# Designing a minibinder for a Ger(x)C domain

How does a small protein grip a site where exposed backbone, greasy side chains and charges lie side by side? It has to satisfy hydrogen bonds and cover hydrophobic surface without stranding a charge. Our target is the Ger(x)C family spore germination C-terminal domain-containing protein from Neobacillus drentensis. Nothing here is measured: all structures and binding effects are computational predictions.

Target sequence: EQVISPTLHEFNHNYYDIGRDPVLPILKAKGKDVIISGVGLFKDDRLVDELRQGDLFYLKILADKYNAGTKEMGFKTEQLDKIILKNENYTKKPIFSKIYVTVDNIRSKTKIKLVDKKNLRFRVNVKLDSRVLEMTQALDLGKPASIKLLESKFNHQMKKKMEELLIHFRDIGIDPIGFGNEYEAHLRGKTITKKEWDRVYKDATFEIHVNNTIERTGVID

Starting binder: MRLTRDVRREGGPVEDTATVDDLTPPQAAPVQFELPPLERGVEYVVEIIATGTNGRSVVLLEAEIRL

In silico complex, binder last:
């Protein structure tokens, strides 16, 4: 298990950046191994939120500054019914109400554009390449159509979760992603104060597009 | 904000505490805490806890140590 220790230098930079609120990493250390298990989110000197596990995955992708790592995603069995692998050489296994698929995020890129300055609409384009590591039910991932179905279900779930997270940040008044930096870039060289951004940010809306490409691999059943 | 460093044995109560007050988030990065004398072969947990001015806390570091 590779541990990547973020430098606190990035935290210091974000503190002085009017368009991005501070993020403190939550670390666990055992022997020489250090992992990031979450983040503390601050507005000034006030701790306003804490993100762990699943939400941290999405924050890392949206912030585009960290490797997001692995994520277990749950699907209702009927969503994937058409791609469940049936193998006549094995005993039929019980089908649970949910299927869990664990993916590894190989790479991702997130681009944020202010697409309507008047109405403060931001477009968030997320492109990911991922690899399936495990599944709780064998899926027929040898067929391109099956891959596309799984990608579609991933895209929908990721979009929904990212929307919820961004709206949550807006509603509690923090900008750990840096929408303020994108907004300021459209002020033709002018800068804004943190107070001005806080006032404007409350009206922001987010148009999220996710394109996850699942790399073809041999997948263990 | 305030940083607190707690030391305890695995499963036990806090045995040693140190605190630094009146920090801003950037100042938290360079803060160093000393450890008390530790027994060899004993499993310890060291935690660094950040407490905001609003009274909310998060454990920023949890480290398992065995000499």
């Amino acid at each position: 298990e590779q541990v990547i220790s973020p430098t606190l230098h990035e935290f210091n930079h974000n503190y002085y950046d009017i368009g991005r609120d501070p993020v403190l990493p939550i670390l666990k250390a055992k022997g020489k191994d250090v992992i990031i298990s979450g983040v503390g989110l601050f507005k000034d000197d006030r701790l306003v939120d804490e993100l762990r596990q699943g939400d941290l995955f999405y924050l890392k992708i949206l912030a585009d500054k960290y490797n997001a790592g692995t994520k277990e995603m749950g699907f209702k069995t009927e969503q994937l019914d058409k791609i469940i692998l049936k193998n006549e050489n094995y005993t039929k296994k019980p089908i649970f109400s949910k299927i869990y698929v664990t993916v590894d995020n190989i790479r991702s890129k997130t681009k944020i554009k202010l697409v309507d300055k008047k109405n403060l609409r931001f477009r968030v384009n997320v492109k990911l390449d991922s690899r399936v590591l495990e599944m709780t039910q064998a899926l027929d991932l040898g067929k391109p159509a099956s891959i596309k179905l799984l990608e579609s279900k991933f895209n929908h779930q990721m979009k929904k979760k990212m929307e919820e997270l961004l709206i949550h940040f807006r509603d509690i008044g923090i900008d750990p992603i840096g929408f303020g930096n994108e907004y300021e870039a459209h002020l033709r060289g002018k800068t804004i104060t943190k107070k001005e951004w806080d006032r404007v940010y409350k009206d922001a809306t987010f148009e999220i597009h996710v394109n996850n490409t699942i790399e073809r691999t041999g997948v263990i059943d | 904000m305030r940083l607190t460093r707690d030391v305890r044995r695995e499963g036990g109560p806090v045995e040693d505490t140190a605190t630094v007050d009146d920090l801003t988030p950037p100042q938290a990065a360079p803060v160093q805490f000393e450890l008390p004398p530790l027994e060899r072969g004993v499993e310890y947990v060291v935690e660094i806890i950040a407490t905001g001015t609003n009274g909310r806390s998060v454990v920023l570091l949890e480290a398992e140590i065995r000499l």

The binder's fourth strand pairs with target L27 and A29, while a binder loop meets target D45 to L47. Each mutant is compared with the parent sequence, the best design so far.

## Mutant 1

Q: Binder E15, in the second strand, has no steady target contact. Does E to I at position 15 matter?

A: The mutant ranks better and becomes the parent sequence. I15 makes no steady contact either, but binder P25 gains target P22 and D45, and binder A29 gains target N12. Isoleucine suits strands, so the benefit may come through the fold.

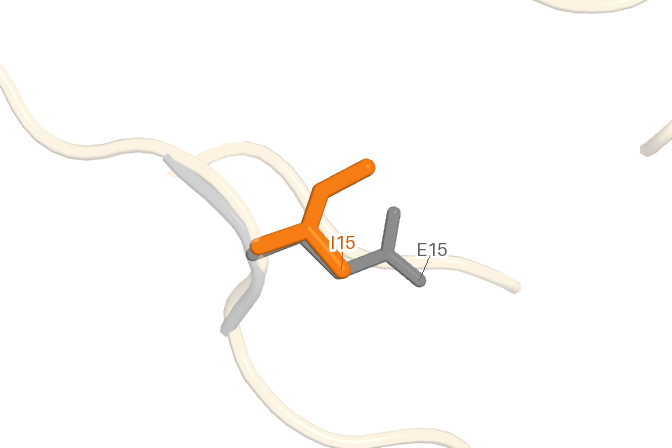
E to I at position 15, with no target residue near enough to draw; close-ups show old side chains gray, new ones orange and target residues blue. The close-ups each come from a single predicted structure, whose polar contacts are dashed; the description keeps to bonds found in a majority of the models.

## Mutant 2

Q: In the fourth strand, binder L60 rests on target L24, and L61 on target I4 and L27; the terminal L67 grazes target Q2. What follows from L to K at position 60, L to E at 61 and L to D at 67?

A: Predicted affinity is far lower, and no reliable pose emerges. Charges probably suit this hydrophobic patch poorly, though the three effects cannot be separated.

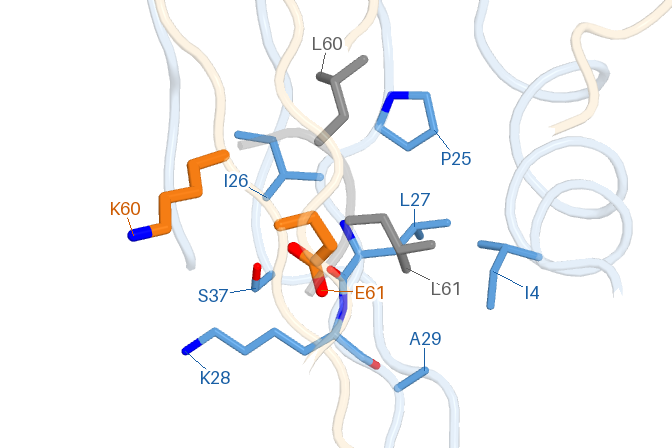
L to K at 60 and L to E at 61, overlaid on the earlier pose near target I4, I26 and L27.

## Mutant 3

Q: Binder loop residue Q32 lies against target S5. What about Q to L at position 32?

A: The mutant ranks worse. L32 finds no steady partner, the pose shifts, and binder P25 loses target F42, D44 and D45. In this loop, leucine apparently has nothing to cover.

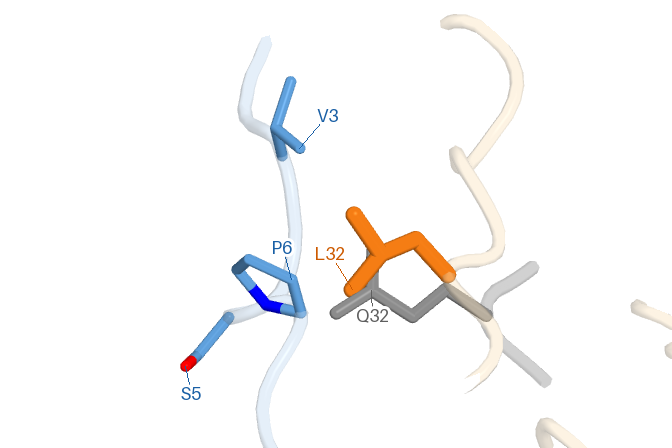
Q to L at position 32, with target V3, S5 and P6.

## Mutant 4

Q: Binder G52, in the third strand, brushes target D45, R46 and L47. How does G to R at position 52 fare?

A: It is strongly disfavored by the calculation, leaving the pose uncertain. Arginine may be too bulky here, or repelled by target R46.

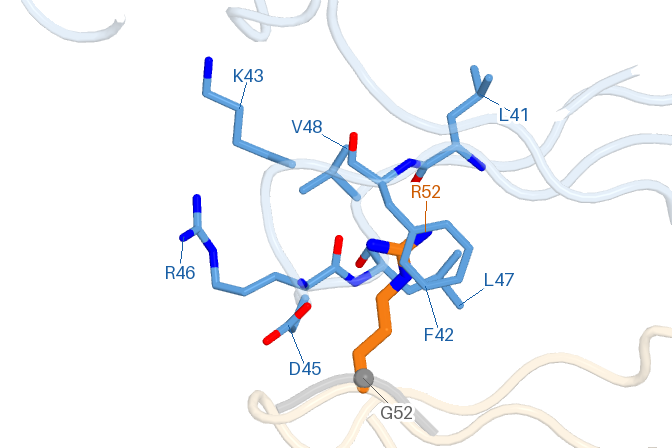
G to R at position 52, overlaid on the earlier pose near target D45, R46 and L47.

## Mutant 5

Q: Binder loop residue T24 only just reaches target D45. What does T to I at position 24 do?

A: The mutant is predicted to bind more tightly, and I24 is kept. It has no steady contact itself, but binder V31 gains a backbone hydrogen bond to target S5, and binder I48 meets target I4 and S5. The effect seems indirect.

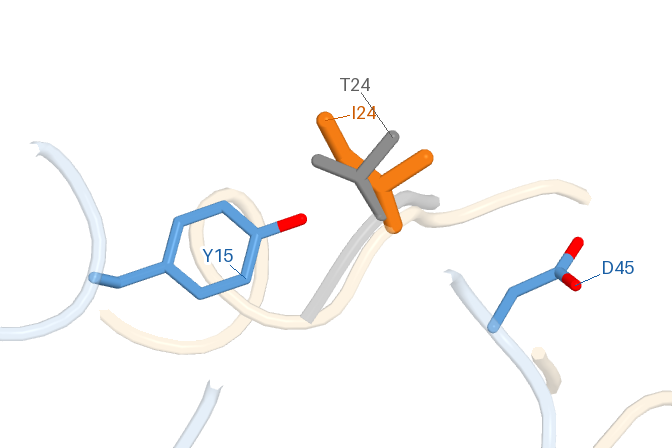
T to I at position 24, with target Y15 and D45.

## Mutant 6

Q: Binder Q32 now leans on target V3. How does Q to L at position 32 fare in this parent sequence?

A: It ranks far worse. L32 merely skims target E10, and although binder L35 gains target I4, binder L60 loses target P6 and L61 loses target I4. Looser packing along the fourth strand may be the cost.

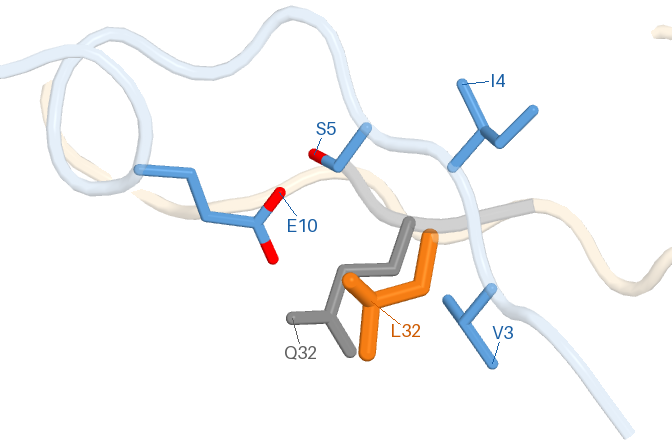
Q to L at position 32, with target V3, I4, S5 and E10.

## Mutant 7

Q: Binder loop residue N54 touches target R46 and hydrogen-bonds to the backbone of target L47. What happens with N to R at position 54?

A: Predicted affinity is much lower. R54 still touches R46, but the hydrogen bond disappears and two positive charges sit together. Both changes plausibly hurt.

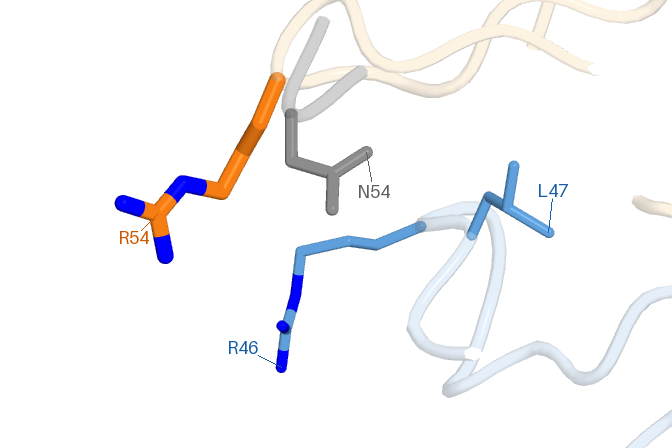
N to R at position 54, with target R46 and L47.

## Mutant 8

Q: Binder L61 covers target I4 and L27. What comes of L to A at position 61?

A: The mutant is predicted to bind far more weakly, with no dependable pose. This lone mutation suggests that leucine's hydrophobic bulk anchors the strand.

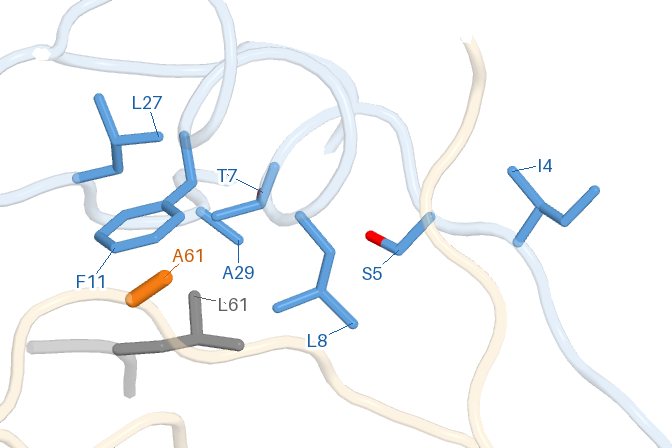
L to A at position 61, with target I4, L8, F11 and L27.

## Mutant 9

Q: Binder E62 pairs its backbone with target L27 and A29. Does E to Q at position 62 change anything?

A: It is disfavored by the calculation. The backbone bonds persist, so the contacts offer no explanation; lost attraction to nearby target K28 is one possibility.

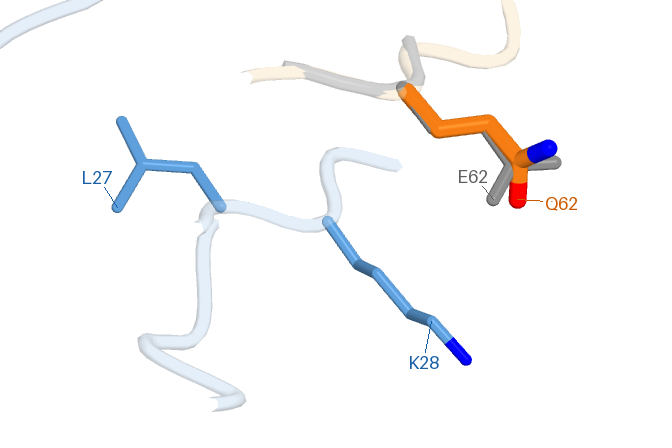
E to Q at position 62, with target L27 and K28.

## Mutant 10

Q: In the binder's loops, I24 and L38 lack steady contacts, while E34 grazes target Q2 and V3. What of I to T at position 24, E to D at 34 and L to F at 38?

A: The combination ranks far worse. T24 brushes target D45, D34 keeps the same light contacts, and F38 finds no partner. Packing lost elsewhere, including binder I48 on target S5, may matter, but no single mutation can be blamed.

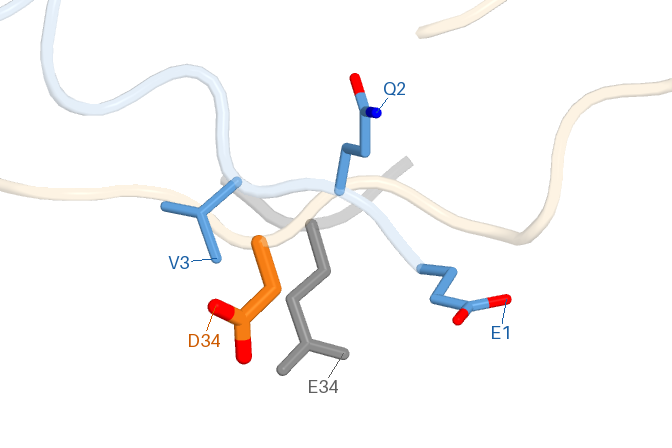
E to D at position 34, with target E1, Q2 and V3.

## Mutant 11

Q: Binder helix residue A29 skims target S5, T7 and N12. Binder R56 contacts target L47 and hydrogen-bonds to V48, while binder E64 pairs with target A29 and touches K30. How do A to L at position 29, R to Y at 56 and E to D at 64 fare?

A: Predicted affinity is lower. L29 engages target T7 and L24, and D64 preserves its contacts, but Y56 retains only target L47. Losing the V48 hydrogen bond may outweigh the added packing.

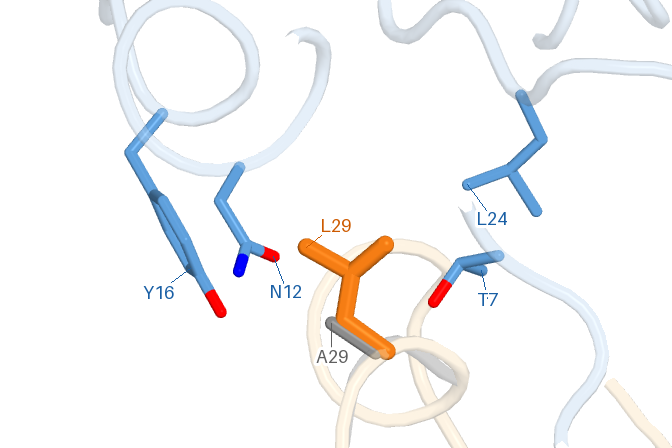
A to L at position 29, with target T7, N12, Y16 and L24.

## Mutant 12

Q: Binder V46, in the third strand, touches target I4, while binder E62 and E64 pair with the target's strand. What follows from V to T at position 46, E to D at 62 and E to Y at 64?

A: The calculation strongly disfavors the mutant and yields no trustworthy pose. Added polarity beside I4 or disturbed strand pairing could be responsible.

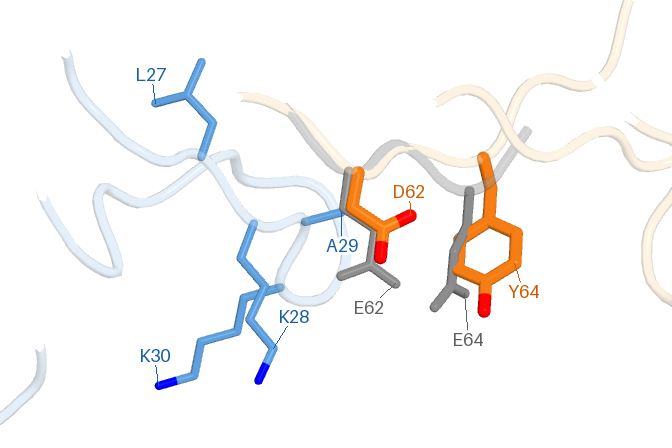
E to D at 62 and E to Y at 64, with target L27, K28, A29 and K30.

## Mutant 13

Q: Binder M1 rests on target L24 and F42, binder T53 hydrogen-bonds to target D45, and binder V59 grazes target I26. What about M to E at position 1, T to L at 53 and V to D at 59?

A: The mutant ranks far worse, and its placement is uncertain. Two acids near hydrophobic residues and the loss of threonine's hydroxyl are all plausible causes.

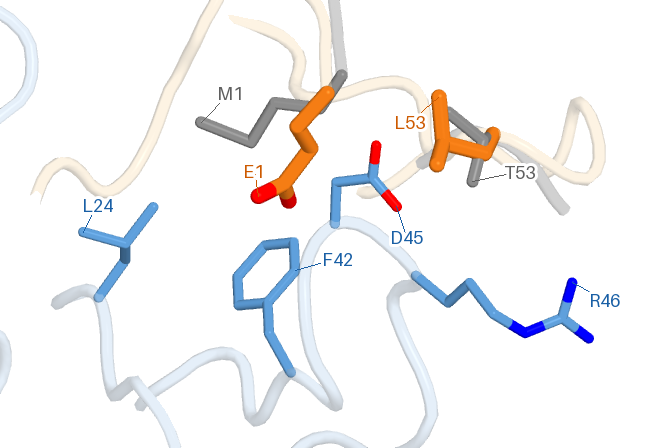
M to E at 1 and T to L at 53, overlaid on the earlier pose near target L24, F42, D45 and R46.

## Mutant 14

Q: Binder P30, in the helix, has no steady contact; in the following loop, V31 bonds to target S5 and Q32 touches target V3. What happens with P to R at position 30, V to Q at 31 and Q to L at 32?

A: The trio is favored by the calculation and enters the parent sequence. R30 and Q31 touch the target only lightly, but L32 settles against target H9, binder L35 gains target I4, and binder L61 gains target L8. Since L32 alone ranks worse twice, its new neighbors probably reposition the loop.

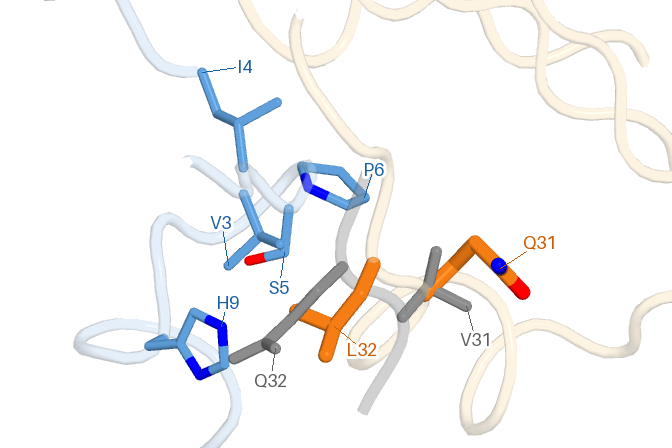
V to Q at 31 and Q to L at 32, with target I4, S5, P6 and H9.

## Mutant 15

Q: Binder helix residue P26 sits against target Y16. What does P to E at position 26 do?

A: The mutant is predicted to bind much more weakly. E26 has no steady partner, the pose shifts, and binder P25 loses target P22, L24 and F42. Proline's rigid ring likely both fits the tyrosine and positions the helix.

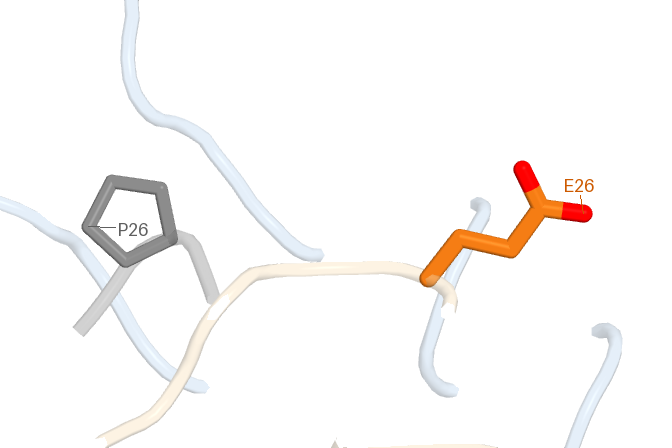
P to E at position 26, with the old binder overlaid on the new pose and no target residue near enough to draw.

## What this target wants

The best design is mutant 14, which ranks far better than the start and has a confidently predicted interface. It carries I15, I24, R30, Q31 and L32.

Final binder: MRLTRDVRREGGPVIDTATVDDLIPPQAARQLFELPPLERGVEYVVEIIATGTNGRSVVLLEAEIRL

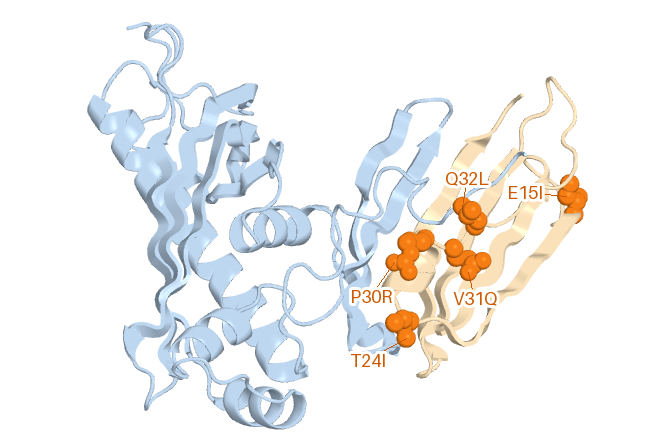
The final complex, with the target pale blue, the binder pale orange and mutated side chains as orange spheres.

The predictions favor a binder strand whose positions 60, 62 and 64 pair with target L27, A29 and G31, with bulky hydrophobic L61 and acidic E62. They favor nonpolar packing from binder P25, P26, V46, I48 and L60, and hydrogen bonds from binder T53, N54 and R56 to target D45, L47 and V48. Isoleucines at 15 and 24 seem to help indirectly.

They disfavor arginine at binder positions 52 or 54, alanine at 61, glutamate at 26, leucine at 32 without its altered neighbors, and combinations that put charges against the target's hydrophobic surface.